Biochemist: How does an antibody grip a mostly helical surface where small alanines lie among leucines and long, positively charged side chains? That is the site on our target, a DUF4031 domain-containing protein from Pseudomonadota.

The target sequence is: MSVYVDSANIPFRNTLMCHMVADSEEELHAMATSLGMERRWHQKPGTHHSHYDIPIAKKAAALRLGAIEVSRRQLALFLRQRRKALSLDAS

The starting Fv, heavy chain (HC) and light chain (LC), is: VH: EVQLVESGGGLVQPGGSLRLSCAASGFTLSSYFIHWVRQAPGKGLEWVGWILALAGVTNYADSVKGRFTISADTSKNTAYLQMNSLRAEDTAVYYCAREGESIINGKLRFLGFDYWGQGTLVTVSS VL: DIQMTQSPSSLSASVGDRVTITCRASQDISDSLAWYQQKPGKAPKLLIYSASSLQSGVPSRFSGSGSGTDFTLTISSLQPEDFATYYCQQLKGPRLTFGQGTKVEIK

Structural biologist: Alanines need close-fitting partners, while arginine and lysine offer both a charge and a greasy stem. Every structure and binding outcome here comes from computer modelling, with nothing measured. Numbering runs sequentially along each chain, and residues without HC or LC belong to the target.

Biochemist: HC Trp50, in CDR-H2, lies against Arg64 and Leu65. Does HC W50S enhance binding?

Structural biologist: No, predicted binding is greatly diminished, and the model finds no reliable way to dock the design. Serine probably leaves a hole where the broad indole ring covered both side chains.

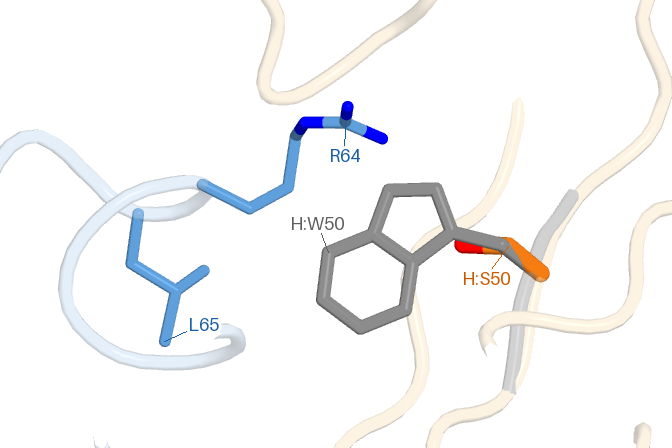
HC W50S is laid onto the earlier pose near Arg64 and Leu65, with the old side chain gray, the new one orange and target residues blue. Throughout, dashed lines are the polar contacts of just the one model drawn; a bond that most other predictions lack is treated as absent in the text.

Biochemist: LC Pro94, in CDR-L3, rests on Leu65. Is LC P94Q a good or bad idea for binding?

Structural biologist: Bad idea, by the prediction: affinity drops steeply. The bound arrangement becomes uncertain, perhaps because a flexible, polar glutamine is a poorer partner for leucine than a nonpolar ring.

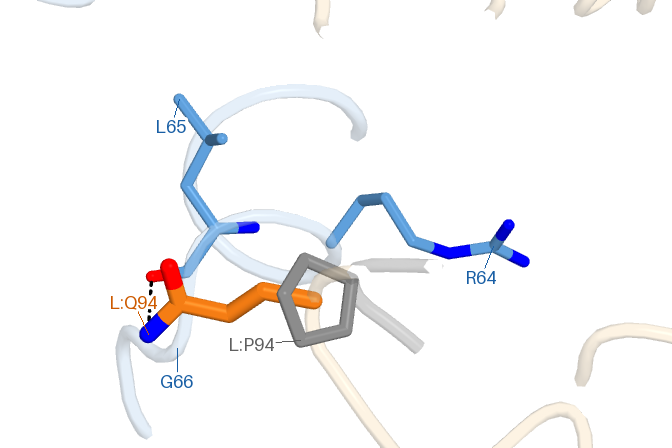
LC P94Q is shown with Arg64, Leu65 and Gly66.

Biochemist: HC Leu54 contacts Ala57, and HC Glu101, in CDR-H3, only grazes Ala60. Are HC L54S and HC E101P together likely to make the binder stickier?

Structural biologist: No, likely unchanged. The serine just brushes Ala57, the proline makes no lasting contact, and HC Phe110 picks up Leu63. Neither old side chain seems essential, though the effects could offset each other.

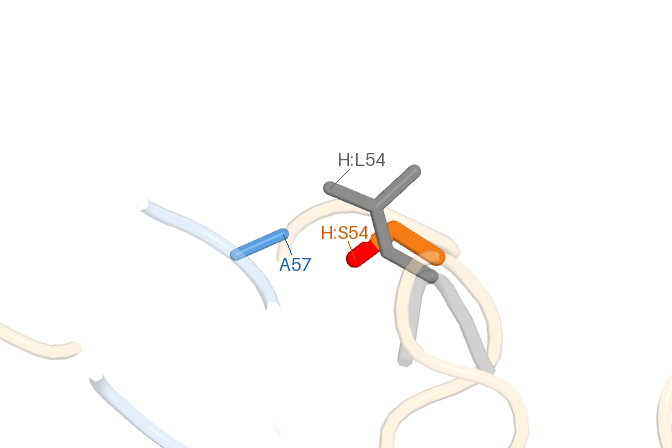
HC L54S is shown beside Ala57.

Biochemist: HC Val57 sits against Leu35 and Ala61. Is binding enhanced by HC V57N?

Structural biologist: No, it is predicted to fall sharply, with no dependable complex. Asparagine is similar in size, but this nonpolar patch probably cannot repay the cost of stripping water from its amide.

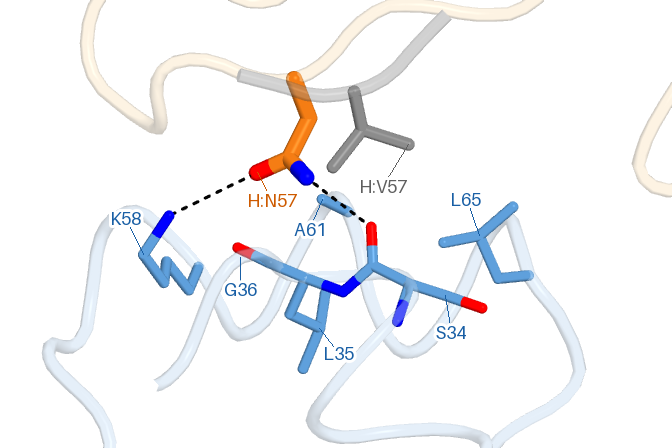
HC V57N is shown among target residues including Leu35, Ala61 and Leu65.

Biochemist: LC Leu91 and LC Gly93 each skim Arg64. Would LC L91Y with LC G93Y help or hurt?

Structural biologist: It hurts; computed binding drops, and the placement is uncertain. Two new rings may crowd the loop around Arg64, but I cannot assign the loss to either one.

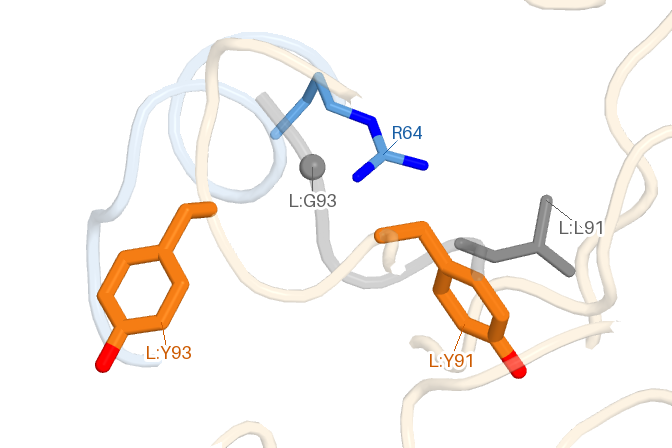
LC L91Y and LC G93Y are shown near Arg64.

Biochemist: LC Leu96 presses against Arg64. Is LC L96Y likely to tighten the grip?

Structural biologist: No, the grip is likely far weaker, and no trustworthy pose emerges. Tyrosine often pairs well with arginine, but this space may be too confined for a rigid ring and its hydroxyl.

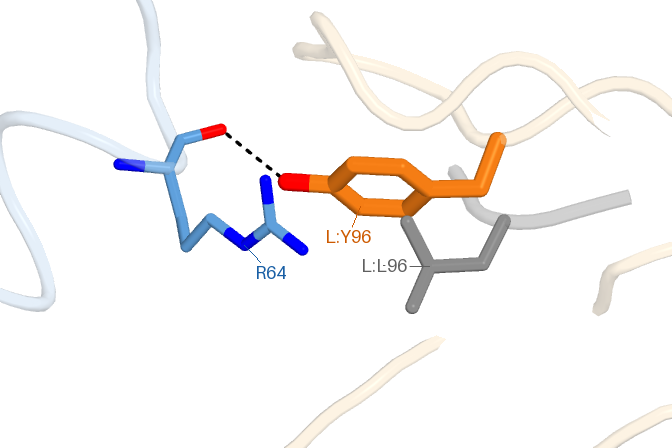
LC L96Y is shown beside Arg64.

Biochemist: HC Leu108, in CDR-H3, touches Ala60 and Leu63, and its backbone hydrogen-bonds to Glu69. Does HC L108W enhance binding?

Structural biologist: No, predicted binding is essentially unaltered. Tryptophan keeps all those contacts, and HC Phe110 gains Leu63. There seems to be room here, but the extra bulk earns nothing, and a backbone bond needs no particular side chain.

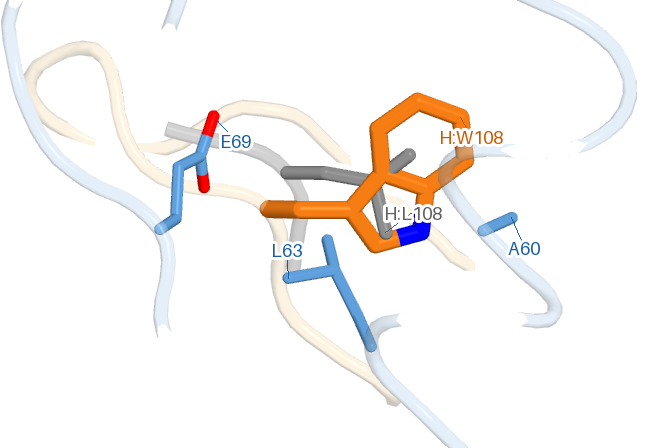
HC L108W is shown with Ala60, Leu63 and Glu69.

Biochemist: HC Phe33, in CDR-H1, covers Ala60 and Arg64, while LC Pro94 meets Leu65. Is HC F33W plus LC P94Y a good idea?

Structural biologist: A bad one in the model, where binding declines. The tryptophan keeps both partners and adds Ala61, the tyrosine retains Leu65, and HC Asn59 reaches Leu65 too. However, HC Leu52 leaves Ala61 and HC Leu108 loses its bond to Glu69. The larger rings may shift the whole fit, though their effects cannot be separated.

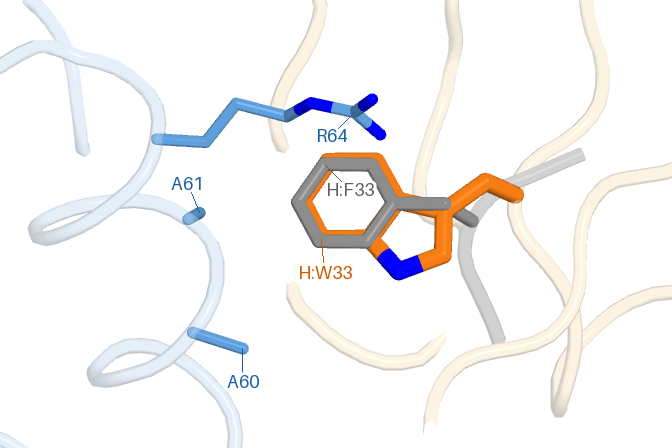
HC F33W is shown with Ala60, Ala61 and Arg64.

Biochemist: HC Ala55 nestles against Lys58 and hydrogen-bonds to it through the backbone; LC Leu91 lightly touches Arg64. Are HC A55K and LC L91P likely to make it stickier?

Structural biologist: No, likely much less sticky, without a credible docked structure. The new lysine could repel Lys58, and proline could distort CDR-L3. Either or both might be responsible.

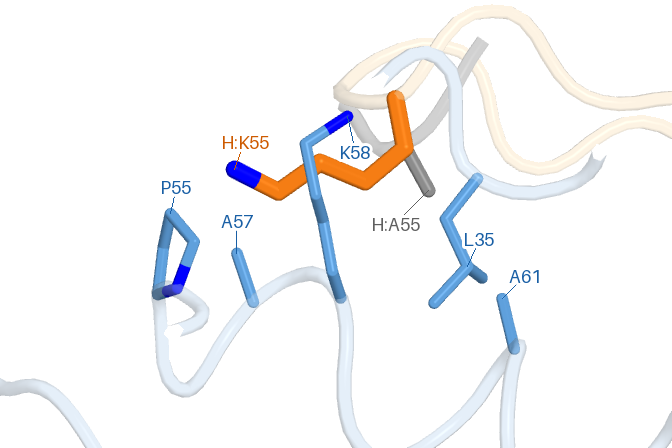
HC A55K is laid onto the earlier pose near Ala57, Lys58 and Ala61.

Biochemist: HC Phe110, in CDR-H3, lies along Arg64. Is binding enhanced by HC F110A?

Structural biologist: No, the prediction is a severe loss, with no settled binding mode. A methyl group presumably cannot replace the ring's cover over the arginine.

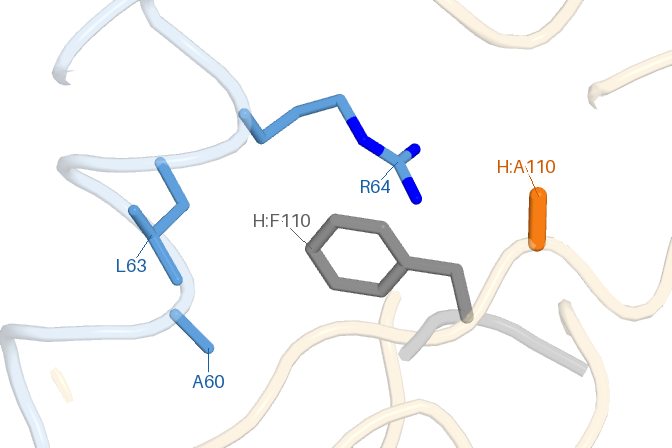
HC F110A is shown with Ala60, Leu63 and Arg64.

Biochemist: LC Gly93 has just that faint contact with Arg64. Good or bad idea to make LC G93M on its own?

Structural biologist: Bad idea; expected affinity falls. Methionine still only grazes Arg64, while LC Leu96 loses that residue and the bond from HC Leu108 to Glu69 disappears. As with the tyrosine pair, added bulk may disturb the loop.

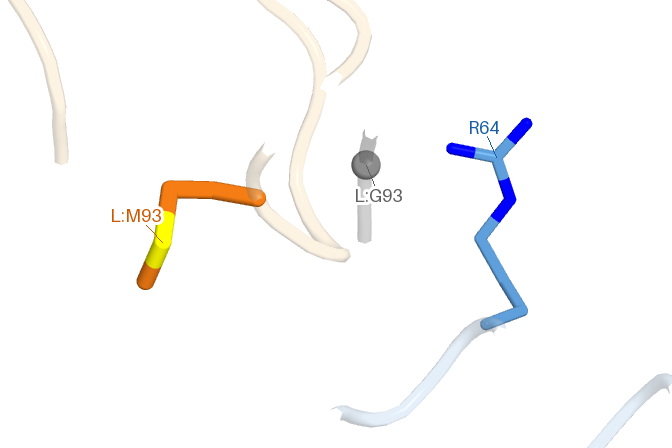
LC G93M is shown near Arg64.

Biochemist: HC F33Y adds one hydroxyl to the ring on Ala60 and Arg64. Is that likely to bind more tightly?

Structural biologist: No, likely far more weakly, and the model cannot place it with confidence. The hydroxyl may be buried without a partner. The design with tryptophan here still docked, so size alone seems an incomplete explanation.

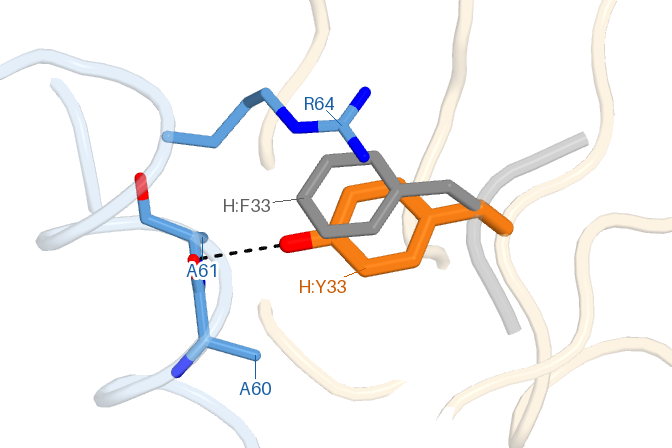
HC F33Y is shown with Ala60, Ala61 and Arg64.

Biochemist: HC Asn105, in CDR-H3, has no consistent contact with the target. Does HC N105G enhance binding?

Structural biologist: Yes, predicted binding is enhanced, and this design replaces the starting one as the reference. Glycine makes no steady contact either, so contacts don't explain the gain. It might let the loop turn with less strain.

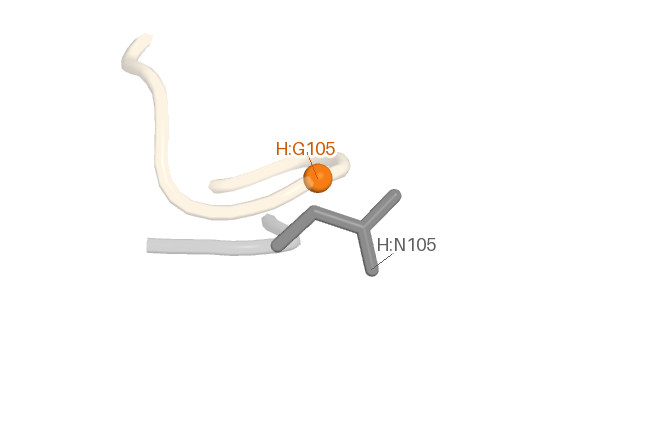
HC N105G is shown, with no target residue close enough to draw.

Biochemist: HC Glu99, in CDR-H3, forms a salt bridge with Arg64. Would HC E99W help or hurt that reference?

Structural biologist: It hurts badly, with a steep drop in computed binding and no convincing pose. Tryptophan probably crowds the arginine while leaving its charge uncompensated.

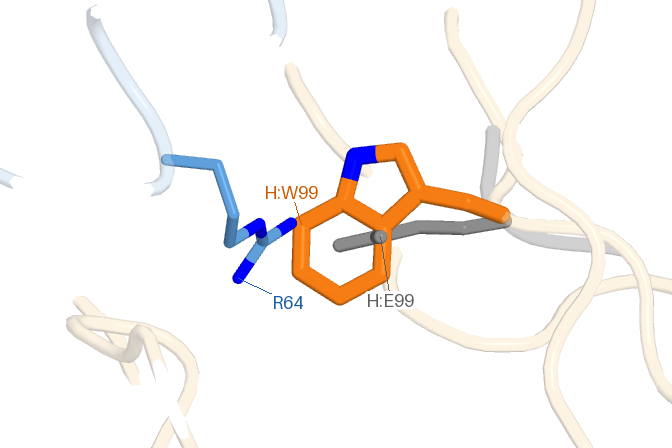
HC E99W is laid onto the earlier pose beside Arg64.

Biochemist: In the reference, HC Ile103 makes no stable contact, and HC Leu108 touches Leu63 and keeps its backbone bond to Glu69. Are HC I103H and HC L108M likely to make it stickier?

Structural biologist: Yes, likely stickier, and both are carried into the new reference. Methionine preserves those contacts and adds Ala60, while histidine has no steady partner in this design. A flexible chain may fit the helix better than leucine or tryptophan, but the credit belongs to the pair.

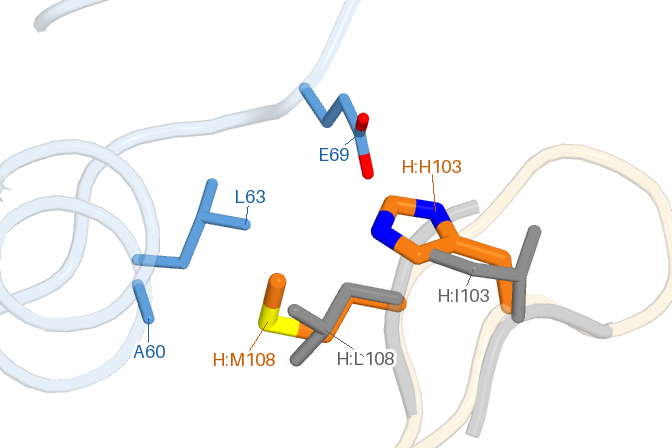
HC L108M and HC I103H are shown with Ala60, Leu63 and Glu69.

Biochemist: HC Glu101 still only brushes Ala60. Is binding enhanced by HC E101Y?

Structural biologist: Yes, it is enhanced in the model, so this becomes the reference. Tyrosine lies across Ala57 and Ala60. HC Trp50 gains Ala61, HC Ala55 gains Ala57, and HC Leu52 moves from Ala61 to Ala57. The ring probably covers a flat, nonpolar patch that glutamate and proline both left largely unused.

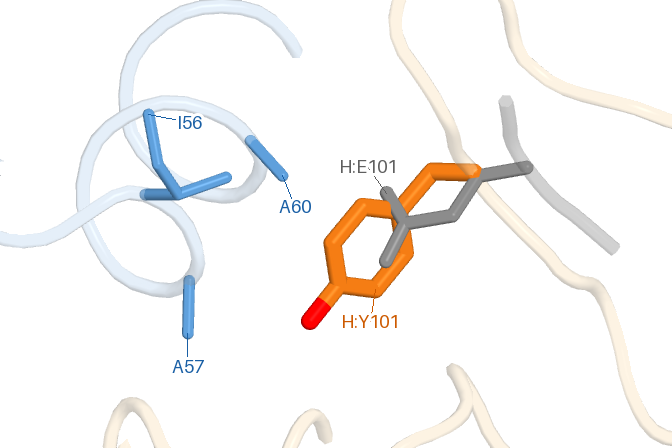
HC E101Y is shown with Ile56, Ala57 and Ala60, the old binder laid onto the new pose.

Biochemist: HC Leu52, in CDR-H2, now rests on Ala57. Is HC L52Y a good or bad idea?

Structural biologist: Bad idea; predicted affinity plunges. The tyrosine meets Ala60 instead, and HC His103 gains a hydrogen bond to Glu69. But HC Trp50 loses Ala61, HC Ala55 loses Ala57, and HC Asn59 loses its contact with Leu65. The ring seems to lever CDR-H2 away from the helix.

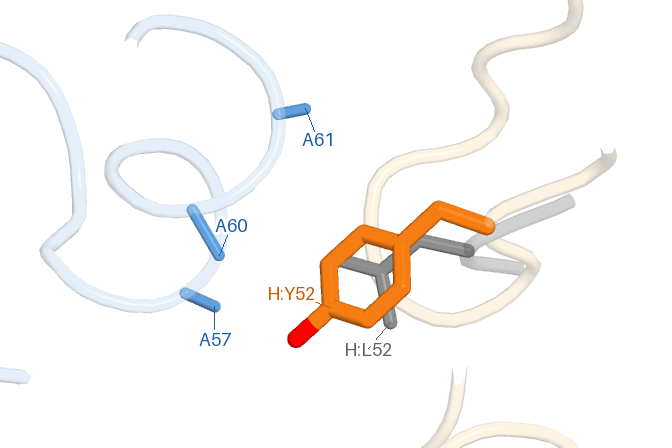
HC L52Y is shown with Ala57, Ala60 and Ala61.

Biochemist: In the reference, HC Phe110 spans Ala60, Leu63 and Arg64. Is HC F110G likely to strengthen the hold?

Structural biologist: No, the hold is likely much weaker, and the docking becomes unreliable. As with alanine, removing the ring probably opens a cavity against the helix.

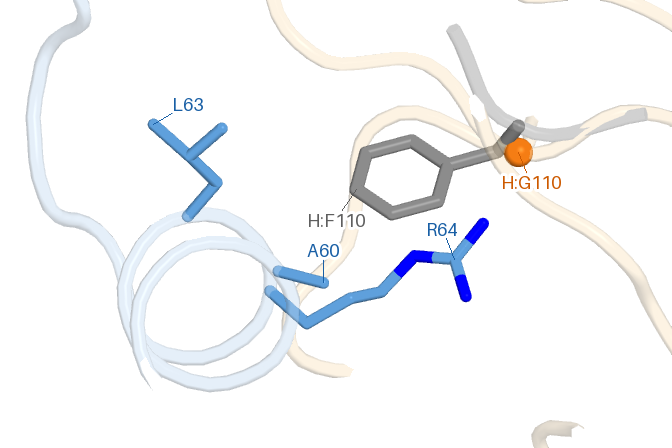
HC F110G is laid onto the earlier pose near Ala60, Leu63 and Arg64.

Biochemist: Which design comes out best overall?

Structural biologist: The one carrying HC E101Y, I103H, N105G and L108M, all in CDR-H3. It is predicted to bind far better than the start, with a confidently modelled interface. In that complex, HC His103 touches Ile56 and hydrogen-bonds to Lys59, HC Met108 also reaches Lys59, and the LC Leu91 backbone hydrogen-bonds to Arg64.

Its sequence is: VH: EVQLVESGGGLVQPGGSLRLSCAASGFTLSSYFIHWVRQAPGKGLEWVGWILALAGVTNYADSVKGRFTISADTSKNTAYLQMNSLRAEDTAVYYCAREGYSHIGGKMRFLGFDYWGQGTLVTVSS VL: DIQMTQSPSSLSASVGDRVTITCRASQDISDSLAWYQQKPGKAPKLLIYSASSLQSGVPSRFSGSGSGTDFTLTISSLQPEDFATYYCQQLKGPRLTFGQGTKVEIK

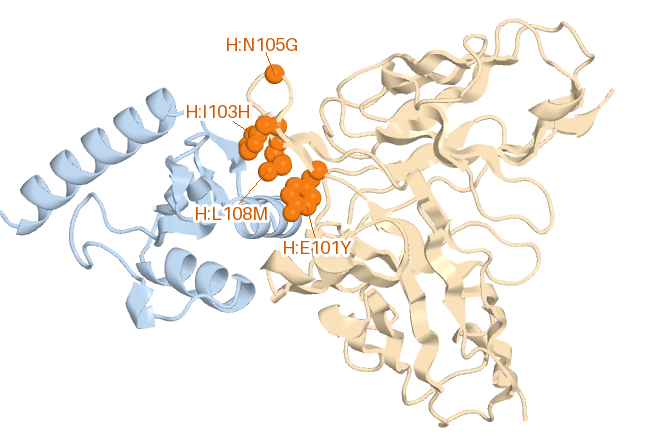
The whole final complex is shown with the target pale blue, the binder pale orange and side chains that differ from the start as orange spheres.

Biochemist: So what does this target want from a binder?

Structural biologist: The predictions favor enclosing Arg64, with a carboxylate at HC Glu99, aromatic rings at HC Phe33, HC Trp50 and HC Phe110, and an aliphatic chain at LC Leu96. They favor compact, nonpolar partners elsewhere: HC Val57 for Leu35 and Ala61, HC Leu52 for Ala57, and LC Pro94 for Leu65. Backbone bonds from HC Ala55 to Lys58 and HC Met108 to Glu69 complete the grip.

The modelled gains come from CDR-H3: a tyrosine over the alanines at HC 101, glycine at HC 105, and histidine at HC 103 paired with methionine at HC 108. The predictions argue against shrinking the rings at HC 50 and HC 110, losing the salt bridge, placing polar groups on the nonpolar contacts at HC 33, HC 57 and LC 94, or adding bulk at HC 52, LC 93 and LC 96.